# Nanobody mutations at a helix-and-strand site on an ABM domain-containing protein

A phenylalanine on a helix of the target, an ABM domain-containing protein, marked the site examined here. It lay in a nonpolar patch built from helix, strand and loop residues and bordered by charged side chains. The binder was a nanobody (VHH) of 122 residues. Every statement about binding rests on a prediction, and all structures were likewise computed rather than measured.

Target sequence: MAVKAYLEITMQIPAENRKAAAKVYSDYRKPFLETIPGAESKALLVRDEDVQVLHGFDSIEHAEDYLKSEMFTKHVFPCLKPTWTADPEVRIFSVVG

Starting nanobody sequence: EVQLVESGGGLVQPGGSLRLSCAASGFRILTNRMSWVRQAPGKGLEWIGRIALADETGYNPSLESLVTISRDNSKNTLYLQMNSLRAEDTATYYCARSEGGRSDNIGRMDYWGQGTTVTVSS

Predicted complex (target, then binder):
């Protein structure tokens, strides 16, 4: 367990689209953890205002590589896009301590 | 500090092509929504288009056939390719970053370059 970076993708997803978005998350959780270099964890976080996928990586470089990967660009992103009402907020954090 | 620097402007003949560049520093364009906006002399700001997460692009419908936005994430640089230029494309061209990465609204852009001027004239 060597999470050194977190990728946060936060999305404005109205209630009627939350099931579809959750399905995309669950369809790709296992392939993400098994095949994406440096992938350590993945969680779906929900609140009334928004939805966030929290990705743990062993490095910032691997987090950035994921955003350029075929899985994200060709599969995850296109499947999620119809569910949101505004473009996602994307942030990458280093773990300190 | 966040900085955006446009380049590549100049004088071009009608029918010509030009590629503008926007070098970004202080943040990564990979995780941000970036737009090109222009202002013709005596006119208001006109949104041209954007590039965002997963290289998703969107354009002003009136300009879509004439422009292409791309980026080189390794160089942290945004590009605007313009073709078949006309006198009406004479303008100052700006790159801008969307506040929070959320929208194409010009009023929601938190950092702007100083602009590069394109003049289309015979």
């Amino acid at each position: 367990m060597a999470v050194k970076a977190y990728l946060e993708i936060t999305m404005q997803i109205p209630a009627e689209n939350r099931k579809a978005a959750a399905k995309v998350y669950s369809d790709y959780r296992k392939p993400f953890l098994e095949t994406i270099p440096g992938a350590e964890s993945k969680a779906l976080l929900v609140r009334d205002e928004d939805v966030q996928v929290l990705h743990g990586f062993d490095s910032i470089e691997h987090a950035e590589d994921y955003l350029k990967s075929e899985m994200f660009t060709k599969h995850v992103f296109p499947c999620l896009k119809p569910t949101w009402t505004a473009d996602p907020e994307v942030r990458i954090f280093s773990v300190v301590g | 500090e966040v900085q955006l620097v446009e380049s590549g402007g100049g004088l071009v003949q009608p029918g010509g092509s030009l590629r503008l560049s926007c070098a970004a520093s202080g943040f990564r364009i990979l995780t941000n929504r970036m737009s090109w906006v222009r202002q013709a002399p005596g006119k208001g700001l006109e949104w041209i288009g954007r590039i965002a997460l997963a290289d998703e692009t969107g354009y002003n419908p009136s300009l879509e056939s004439l422009v292409t936005i791309s980026r080189d994430n390794s160089k942290n640089t945004l590009y605007l390719q313009m073709n078949s230029l006309r006198a009406e494309d004479t303008a100052t061209y700006y790159c801008a970053r969307s506040e929070g990465g959320r929208s194409d609204n010009i009023g929601r852009m938190d950092y702007w370059g100083q602009g590069t001027t394109v003049t289309v004239s015979s």

Residues are numbered sequentially along each chain, not by an antibody scheme. In the starting model, nanobody CDR1 placed L30 against target E64, L67 and K68, and T31 against target V90 and I92, while R28 and R33 formed salt bridges with target E64 and D87, respectively. CDR2 gathered L53, A54 and E56 around the phenylalanine, target F77, and R102 of CDR3 paired with target E89. Each trial was made from, and compared with, the best design up to that point, called the parent sequence.

## Trial 1: L53F and G100L

With L53F in CDR2 and G100L in CDR3, computed binding went down sharply. In the parent sequence, L53 had nestled among the nonpolar target residues F72, F77, P88 and V90, whereas G100 only grazed target E89. The variant could not be placed reliably on the target. Both mutations added bulk, so crowding was a plausible cause, but their effects could not be separated.

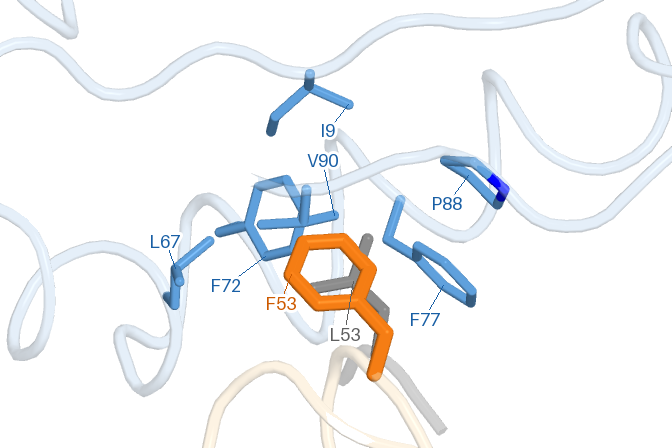
L53F is shown with the old side chain in gray, the new one in orange, and target I9, L67, F72, F77, P88 and V90 in blue. The close-ups each come from a single predicted structure, whose polar contacts are dashed; the discussion ignores those that don't recur across predictions.

## Trial 2: L30D

The CDR1 mutation L30D was predicted to be highly damaging. Leucine had rested on a target helix at E64, L67 and K68, where even the charged residues offer nonpolar stems. No dependable model of the new complex emerged. Aspartate is shorter and costly to remove from water, so it was probably a poor cover for this surface.

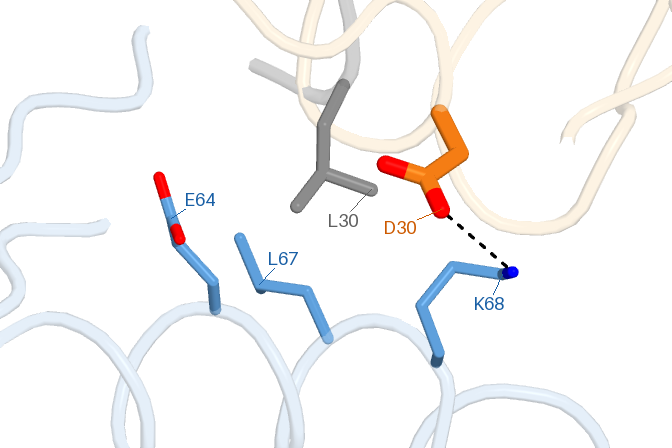
L30D is shown beside target E64, L67 and K68.

## Trial 3: L30N and L53F

A variant carrying L30N and L53F was predicted to bind far more weakly. It replaced both the leucine lying against target L67 and the leucine reaching target F72 and F77, and its position on the target was uncertain. The polarity of asparagine, the size of phenylalanine, or both may have been responsible.

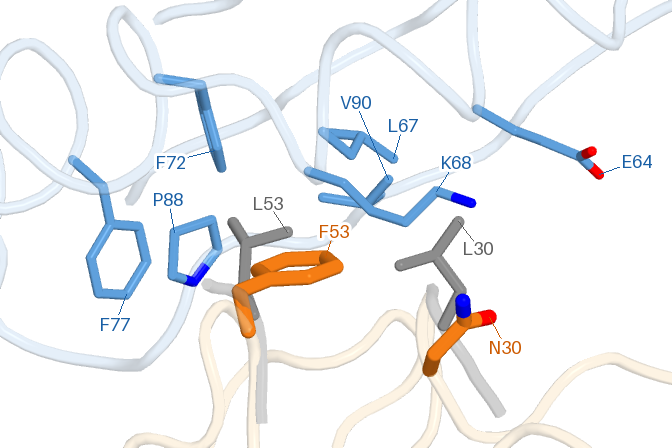
L53F and L30N are shown with target E64, L67, K68, F72, F77, P88 and V90.

## Trial 4: A54F and G100N

Together, A54F in CDR2 and G100N in CDR3 were predicted to impair binding severely. The methyl group of A54 had met the target's helical T73 and F77, and G100 had lain at the fringe of target E89. The variant had no trustworthy docked arrangement. An aromatic ring may not have fitted where the methyl sat, although losing the flexible glycine could also have mattered.

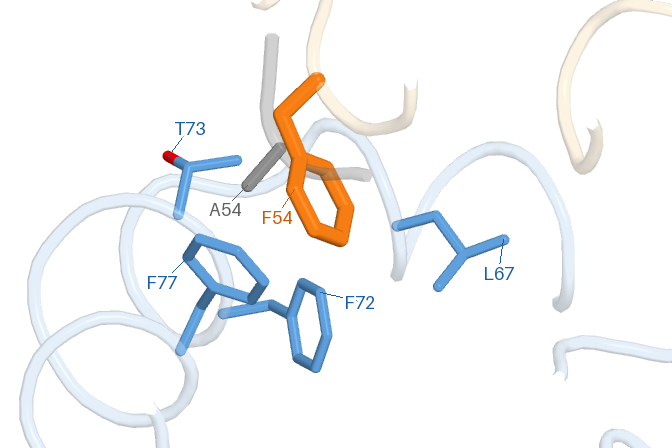
A54F is shown near target L67, F72, T73 and F77.

## Trial 5: L53Y

After the single mutation L53Y, computed binding went down steeply. The leucine's contacts with target F72, F77, P88 and V90 gave way to no well-defined binding mode. Unlike the phenylalanine variants, this trial isolated position 53. Taken together, they suggested that the patch accommodated a branched aliphatic side chain better than a larger, rigid ring.

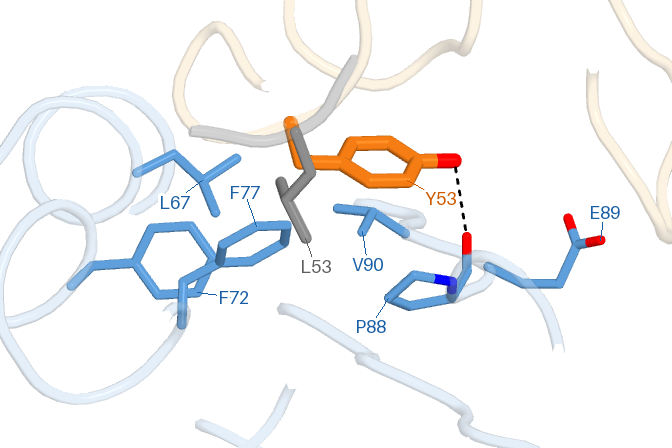
L53Y is shown among target L67, F72, F77, P88, E89 and V90.

## Trial 6: L30D and G100A

Pairing L30D with G100A was predicted to be very damaging, and the starting design remained the parent sequence. The leucine that had covered target E64, L67 and K68 was again missing, and the complex could not be modelled with confidence. L30D had been enough for a large loss on its own, and alanine at position 100, formerly near target E89, did not rescue it.

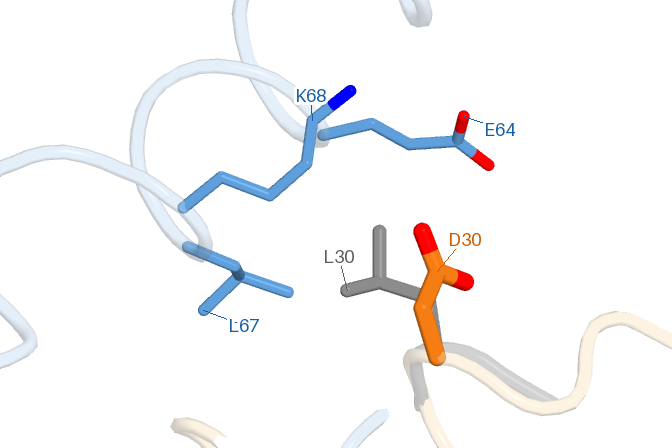
L30D is shown with target E64, L67 and K68, with the variant laid onto the earlier design's pose.

## Trial 7: R33I

R33I in CDR1 was predicted to improve binding, and the variant became the parent sequence. Arginine had lain against the target loop residue D87 and formed a salt bridge with it. Isoleucine kept the contact without the charge pair. A salt bridge must repay the cost of dehydrating and immobilizing its partners, so a compact nonpolar side chain may have filled this space more cheaply.

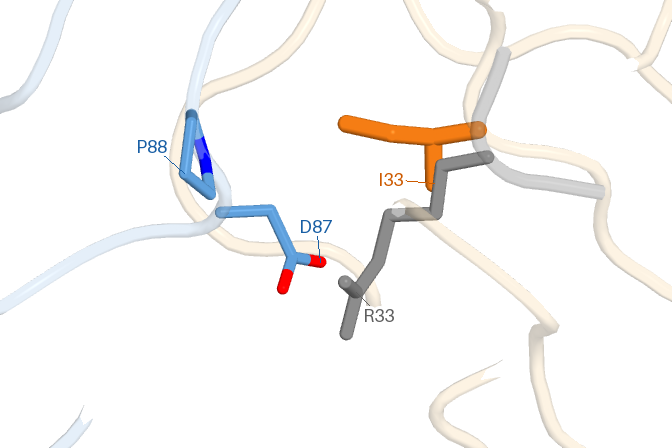
R33I is shown next to target D87 and P88.

## Trial 8: L30F

With L30F, the nanobody was predicted to bind much more weakly. Phenylalanine reached the same target residues as leucine had, E64, L67 and K68. Elsewhere, however, nanobody T31 lost contact with target I92, and nanobody A54 with target T73. The larger ring may have propped the loops away from the surface, which would mean that size mattered here as well as hydrophobicity.

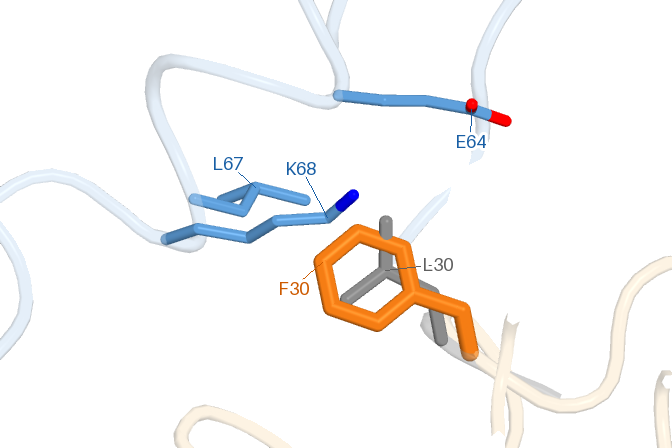
L30F is shown against target E64, L67 and K68.

## Trial 9: I33Q and A54S

The combination of I33Q and A54S was predicted to impair binding greatly. Glutamine preserved the contact with target D87 and added a hydrogen bond to the backbone of target P88. Serine touched only target F77, whereas alanine in the parent sequence had also met F72 and T73. Poorer packing on the helix may have outweighed the new hydrogen bond, but neither mutation was tested alone.

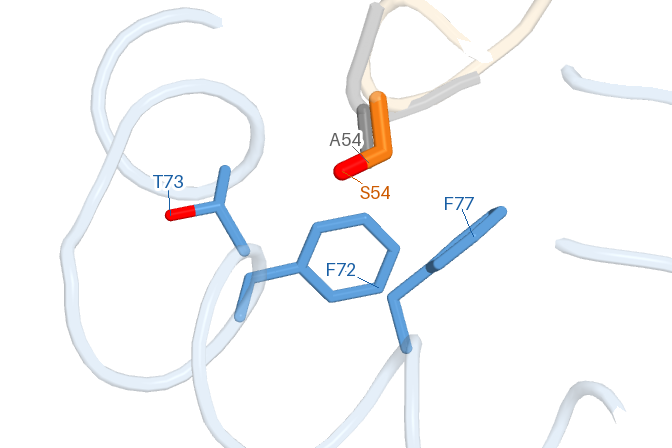
A54S is shown beside target F72, T73 and F77.

## Trial 10: I33R and S103D

When I33R was combined with S103D in CDR3, computed binding went down. The restored arginine regained its salt bridge with target D87, but nanobody R50 lost its own bridge to that residue. S103 had brushed D87, whereas D103 made no lasting target contact. The arginines may have competed for the carboxylate, or the new aspartate may have been repelled by it.

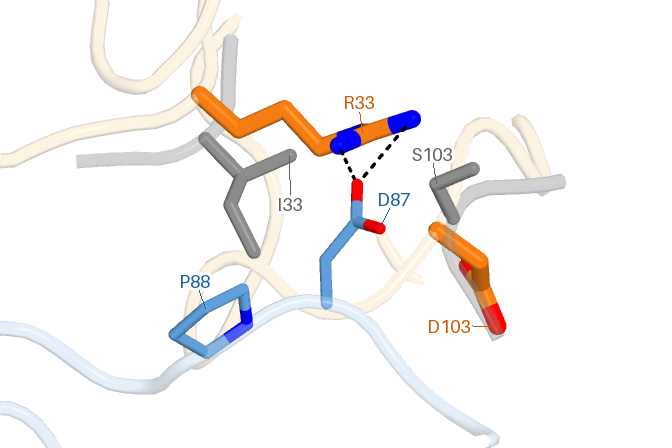
I33R and S103D are shown with target D87 and P88.

## Trial 11: E99R

The CDR3 charge reversal E99R was predicted to be advantageous and was carried forward with R33I. Glutamate had made no consistent target contact, and arginine only skimmed target P88, E89 and V90. Nearby, nanobody G101 gained a backbone-to-backbone hydrogen bond with target D87. The benefit may therefore have been indirect, with a positive charge helping CDR3 settle beside the acidic D87 and E89.

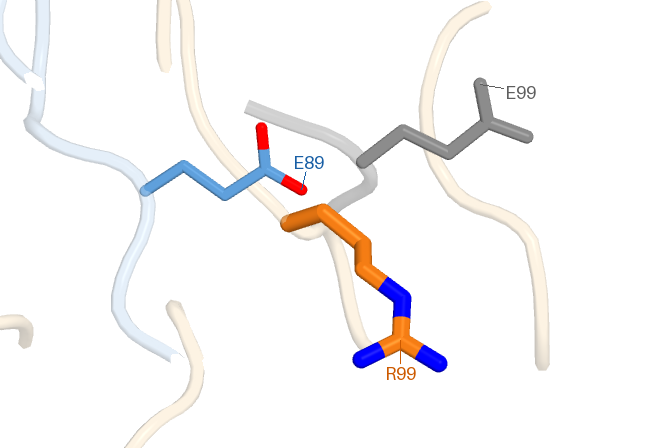
E99R is shown near target E89.

## Trial 12: E56D and G58K

With E56D and G58K, both in CDR2, computed binding went up, and both entered the parent sequence. Like glutamate, D56 lay against target F77 and K81 and formed a salt bridge with K81, but its charge no longer sat close to target D87. Neither residue at position 58 engaged the target steadily, while nanobody R99 now rested against target E89. Relief of repulsion by the shorter acid was a reasonable explanation, although a contribution from K58 could not be excluded.

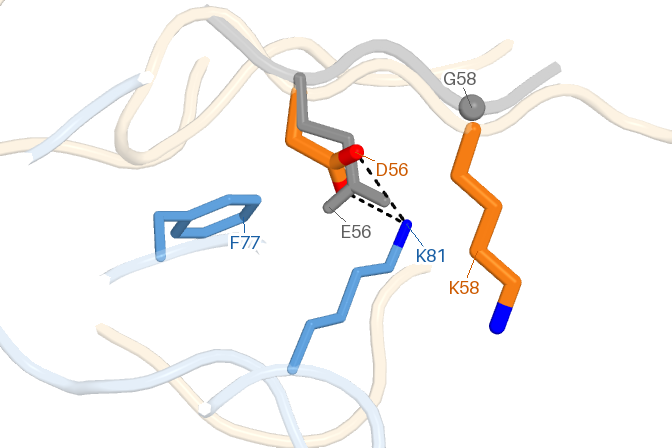
E56D and G58K are shown with target F77 and K81.

## Trial 13: A54M

A54M was predicted to be strongly damaging. Methionine retained alanine's contacts with target F72, T73 and F77, yet nanobody L30, L53 and D56 lost contact with target L67, P88 and F77, respectively. Such scattered losses suggested that the longer side chain acted as a wedge between CDR2 and the helix.

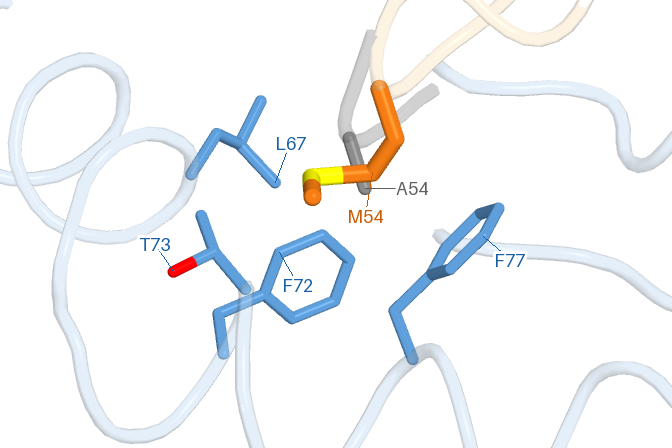
A54M is shown among target L67, F72, T73 and F77.

## Trial 14: D56P

The D56P variant was predicted to bind far more weakly. Aspartate's salt bridge to target K81 and its contact with F77 disappeared, leaving proline in only glancing contact with K81. Nanobody D55 took up contacts with both target residues, while nanobody L53 lost target F77 and P88 and gained L67. Besides removing a charge, proline restricts the backbone and probably reshaped CDR2.

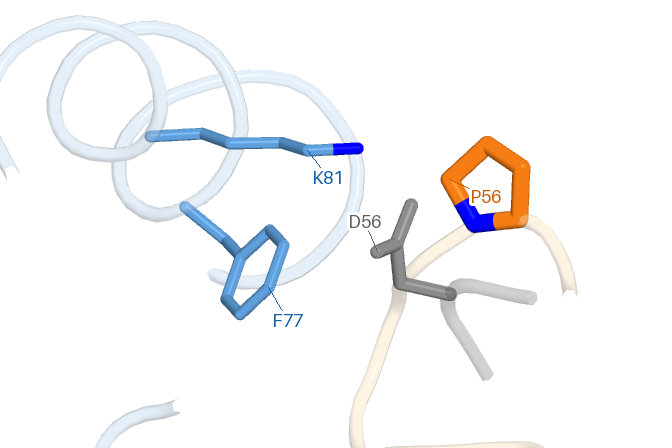
D56P is shown beside target F77 and K81.

## Trial 15: T31I

T31I in CDR1 was predicted to be tolerated, with computed binding about unchanged, and the parent sequence kept its threonine. Both side chains lay on the target strand residues V90 and I92, and nanobody L53 gained a contact with target L67 in the variant. Threonine and isoleucine are both β-branched, so their shared shape may have mattered more than the hydroxyl group.

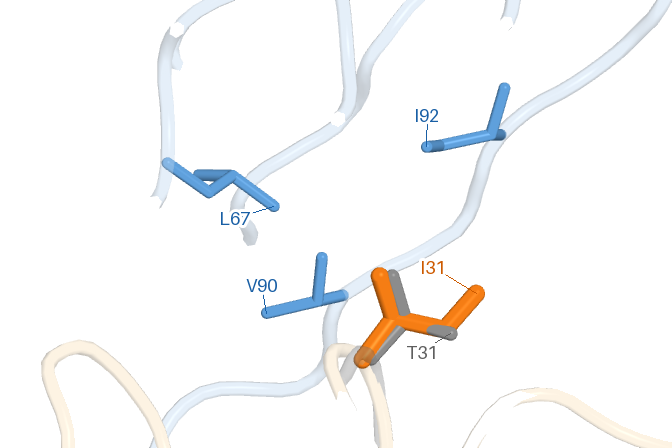
T31I is shown with target L67, V90 and I92.

## Trial 16: I33H

I33H was predicted to impair binding. Where isoleucine had simply leaned on target D87, histidine contacted D87 and P88 and formed hydrogen bonds to D87 and the P88 backbone. Nanobody L53 gained target L67, but nanobody R99 lost its packing against target E89. The polar bonds may not have repaid the cost of dehydration and of disturbing CDR3.

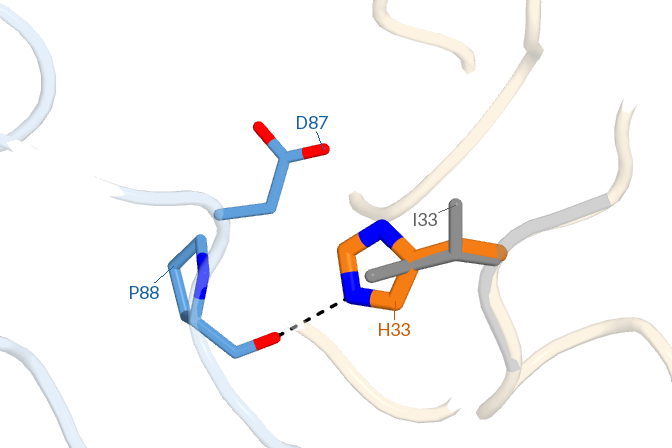
I33H is shown next to target D87 and P88.

## Trial 17: A54E

Following A54E, computed binding went down by a wide margin. Glutamate met target F72, T73 and F77, as alanine had. Nanobody L53 exchanged target P88 for L67, while nanobody L30 and D56 lost target K68 and F77, respectively. The resemblance to A54M pointed to a shortage of room, probably compounded by placing a charge against aromatic rings.

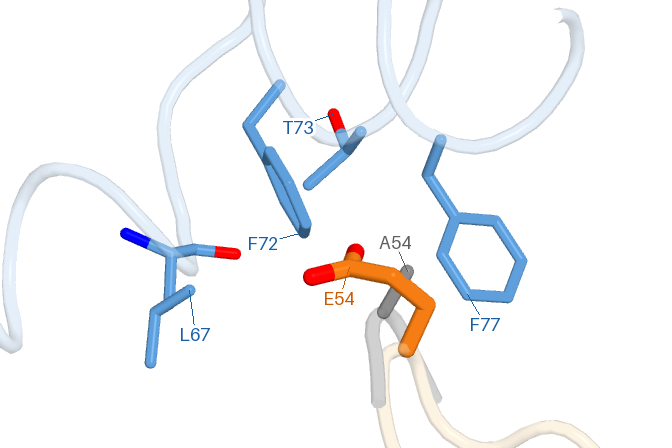
A54E is shown near target L67, F72, T73 and F77.

## Trial 18: L30K

L30K was predicted to be severely damaging. Lysine kept leucine's contacts with target E64 and K68, but lost L67 and brought its positive charge close to K68. Nanobody T31 shifted from target V90 toward E64 and L67, nanobody L53 traded target P88 for L67, and nanobody R99 came away from target E89. Repulsion and the loss of a well-fitted nonpolar side chain probably unsettled the wider interface.

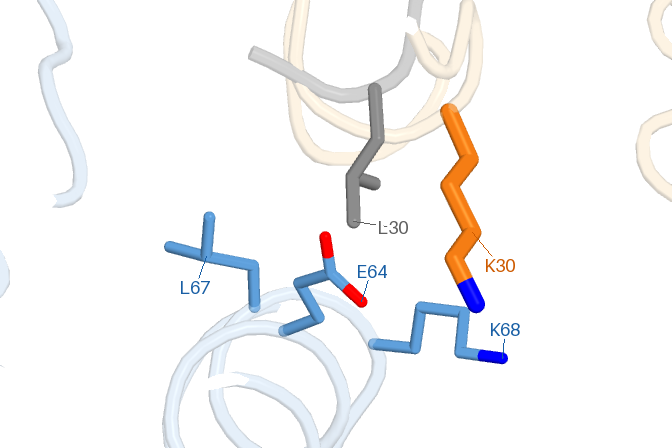
L30K is shown against target E64, L67 and K68.

## The highest-ranked design

The best design was the trial 12 variant, which carried R33I, E56D, G58K and E99R. It was predicted to bind far more tightly than the starting nanobody, and its interface was modelled with confidence.

Final nanobody sequence: EVQLVESGGGLVQPGGSLRLSCAASGFRILTNIMSWVRQAPGKGLEWIGRIALADDTKYNPSLESLVTISRDNSKNTLYLQMNSLRAEDTATYYCARSRGGRSDNIGRMDYWGQGTTVTVSS

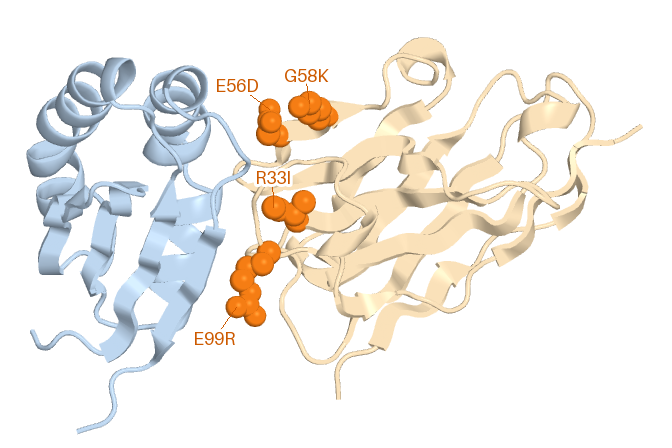
The whole final complex is shown with the target in pale blue, the nanobody in pale orange, and the side chains that differ from the start as orange spheres.

## What this target wants from a binder

The predictions favored a closely fitted nonpolar core: leucine at binder position 30 against target E64, L67 and K68, leucine at 53 among target F72, F77, P88 and V90, and a small alanine at 54 against target F72, T73 and F77. At position 31, threonine and isoleucine served about equally on target V90 and I92.

Around that core, the favored design paired binder R28 with target E64 and binder D56 with target K81, although D56 was introduced only together with K58. Target D87 received polar contacts from binder R50, S103 and the G101 backbone, while isoleucine was the preferred neighbor at binder position 33. Arginine was favored over glutamate at position 99 beside target E89, despite lying near target R91.

The predictions argued against charged or aromatic residues at position 30, aromatic rings at 53, long side chains at 54 and proline at 56. Serine at 54 and replacements of G100 appeared only in poorly ranked double mutants, so their own effects remained unresolved. Extra hydrogen bonds or a salt bridge from position 33 brought no predicted gain in the variants tried, so a new contact is best judged alongside what it displaces elsewhere.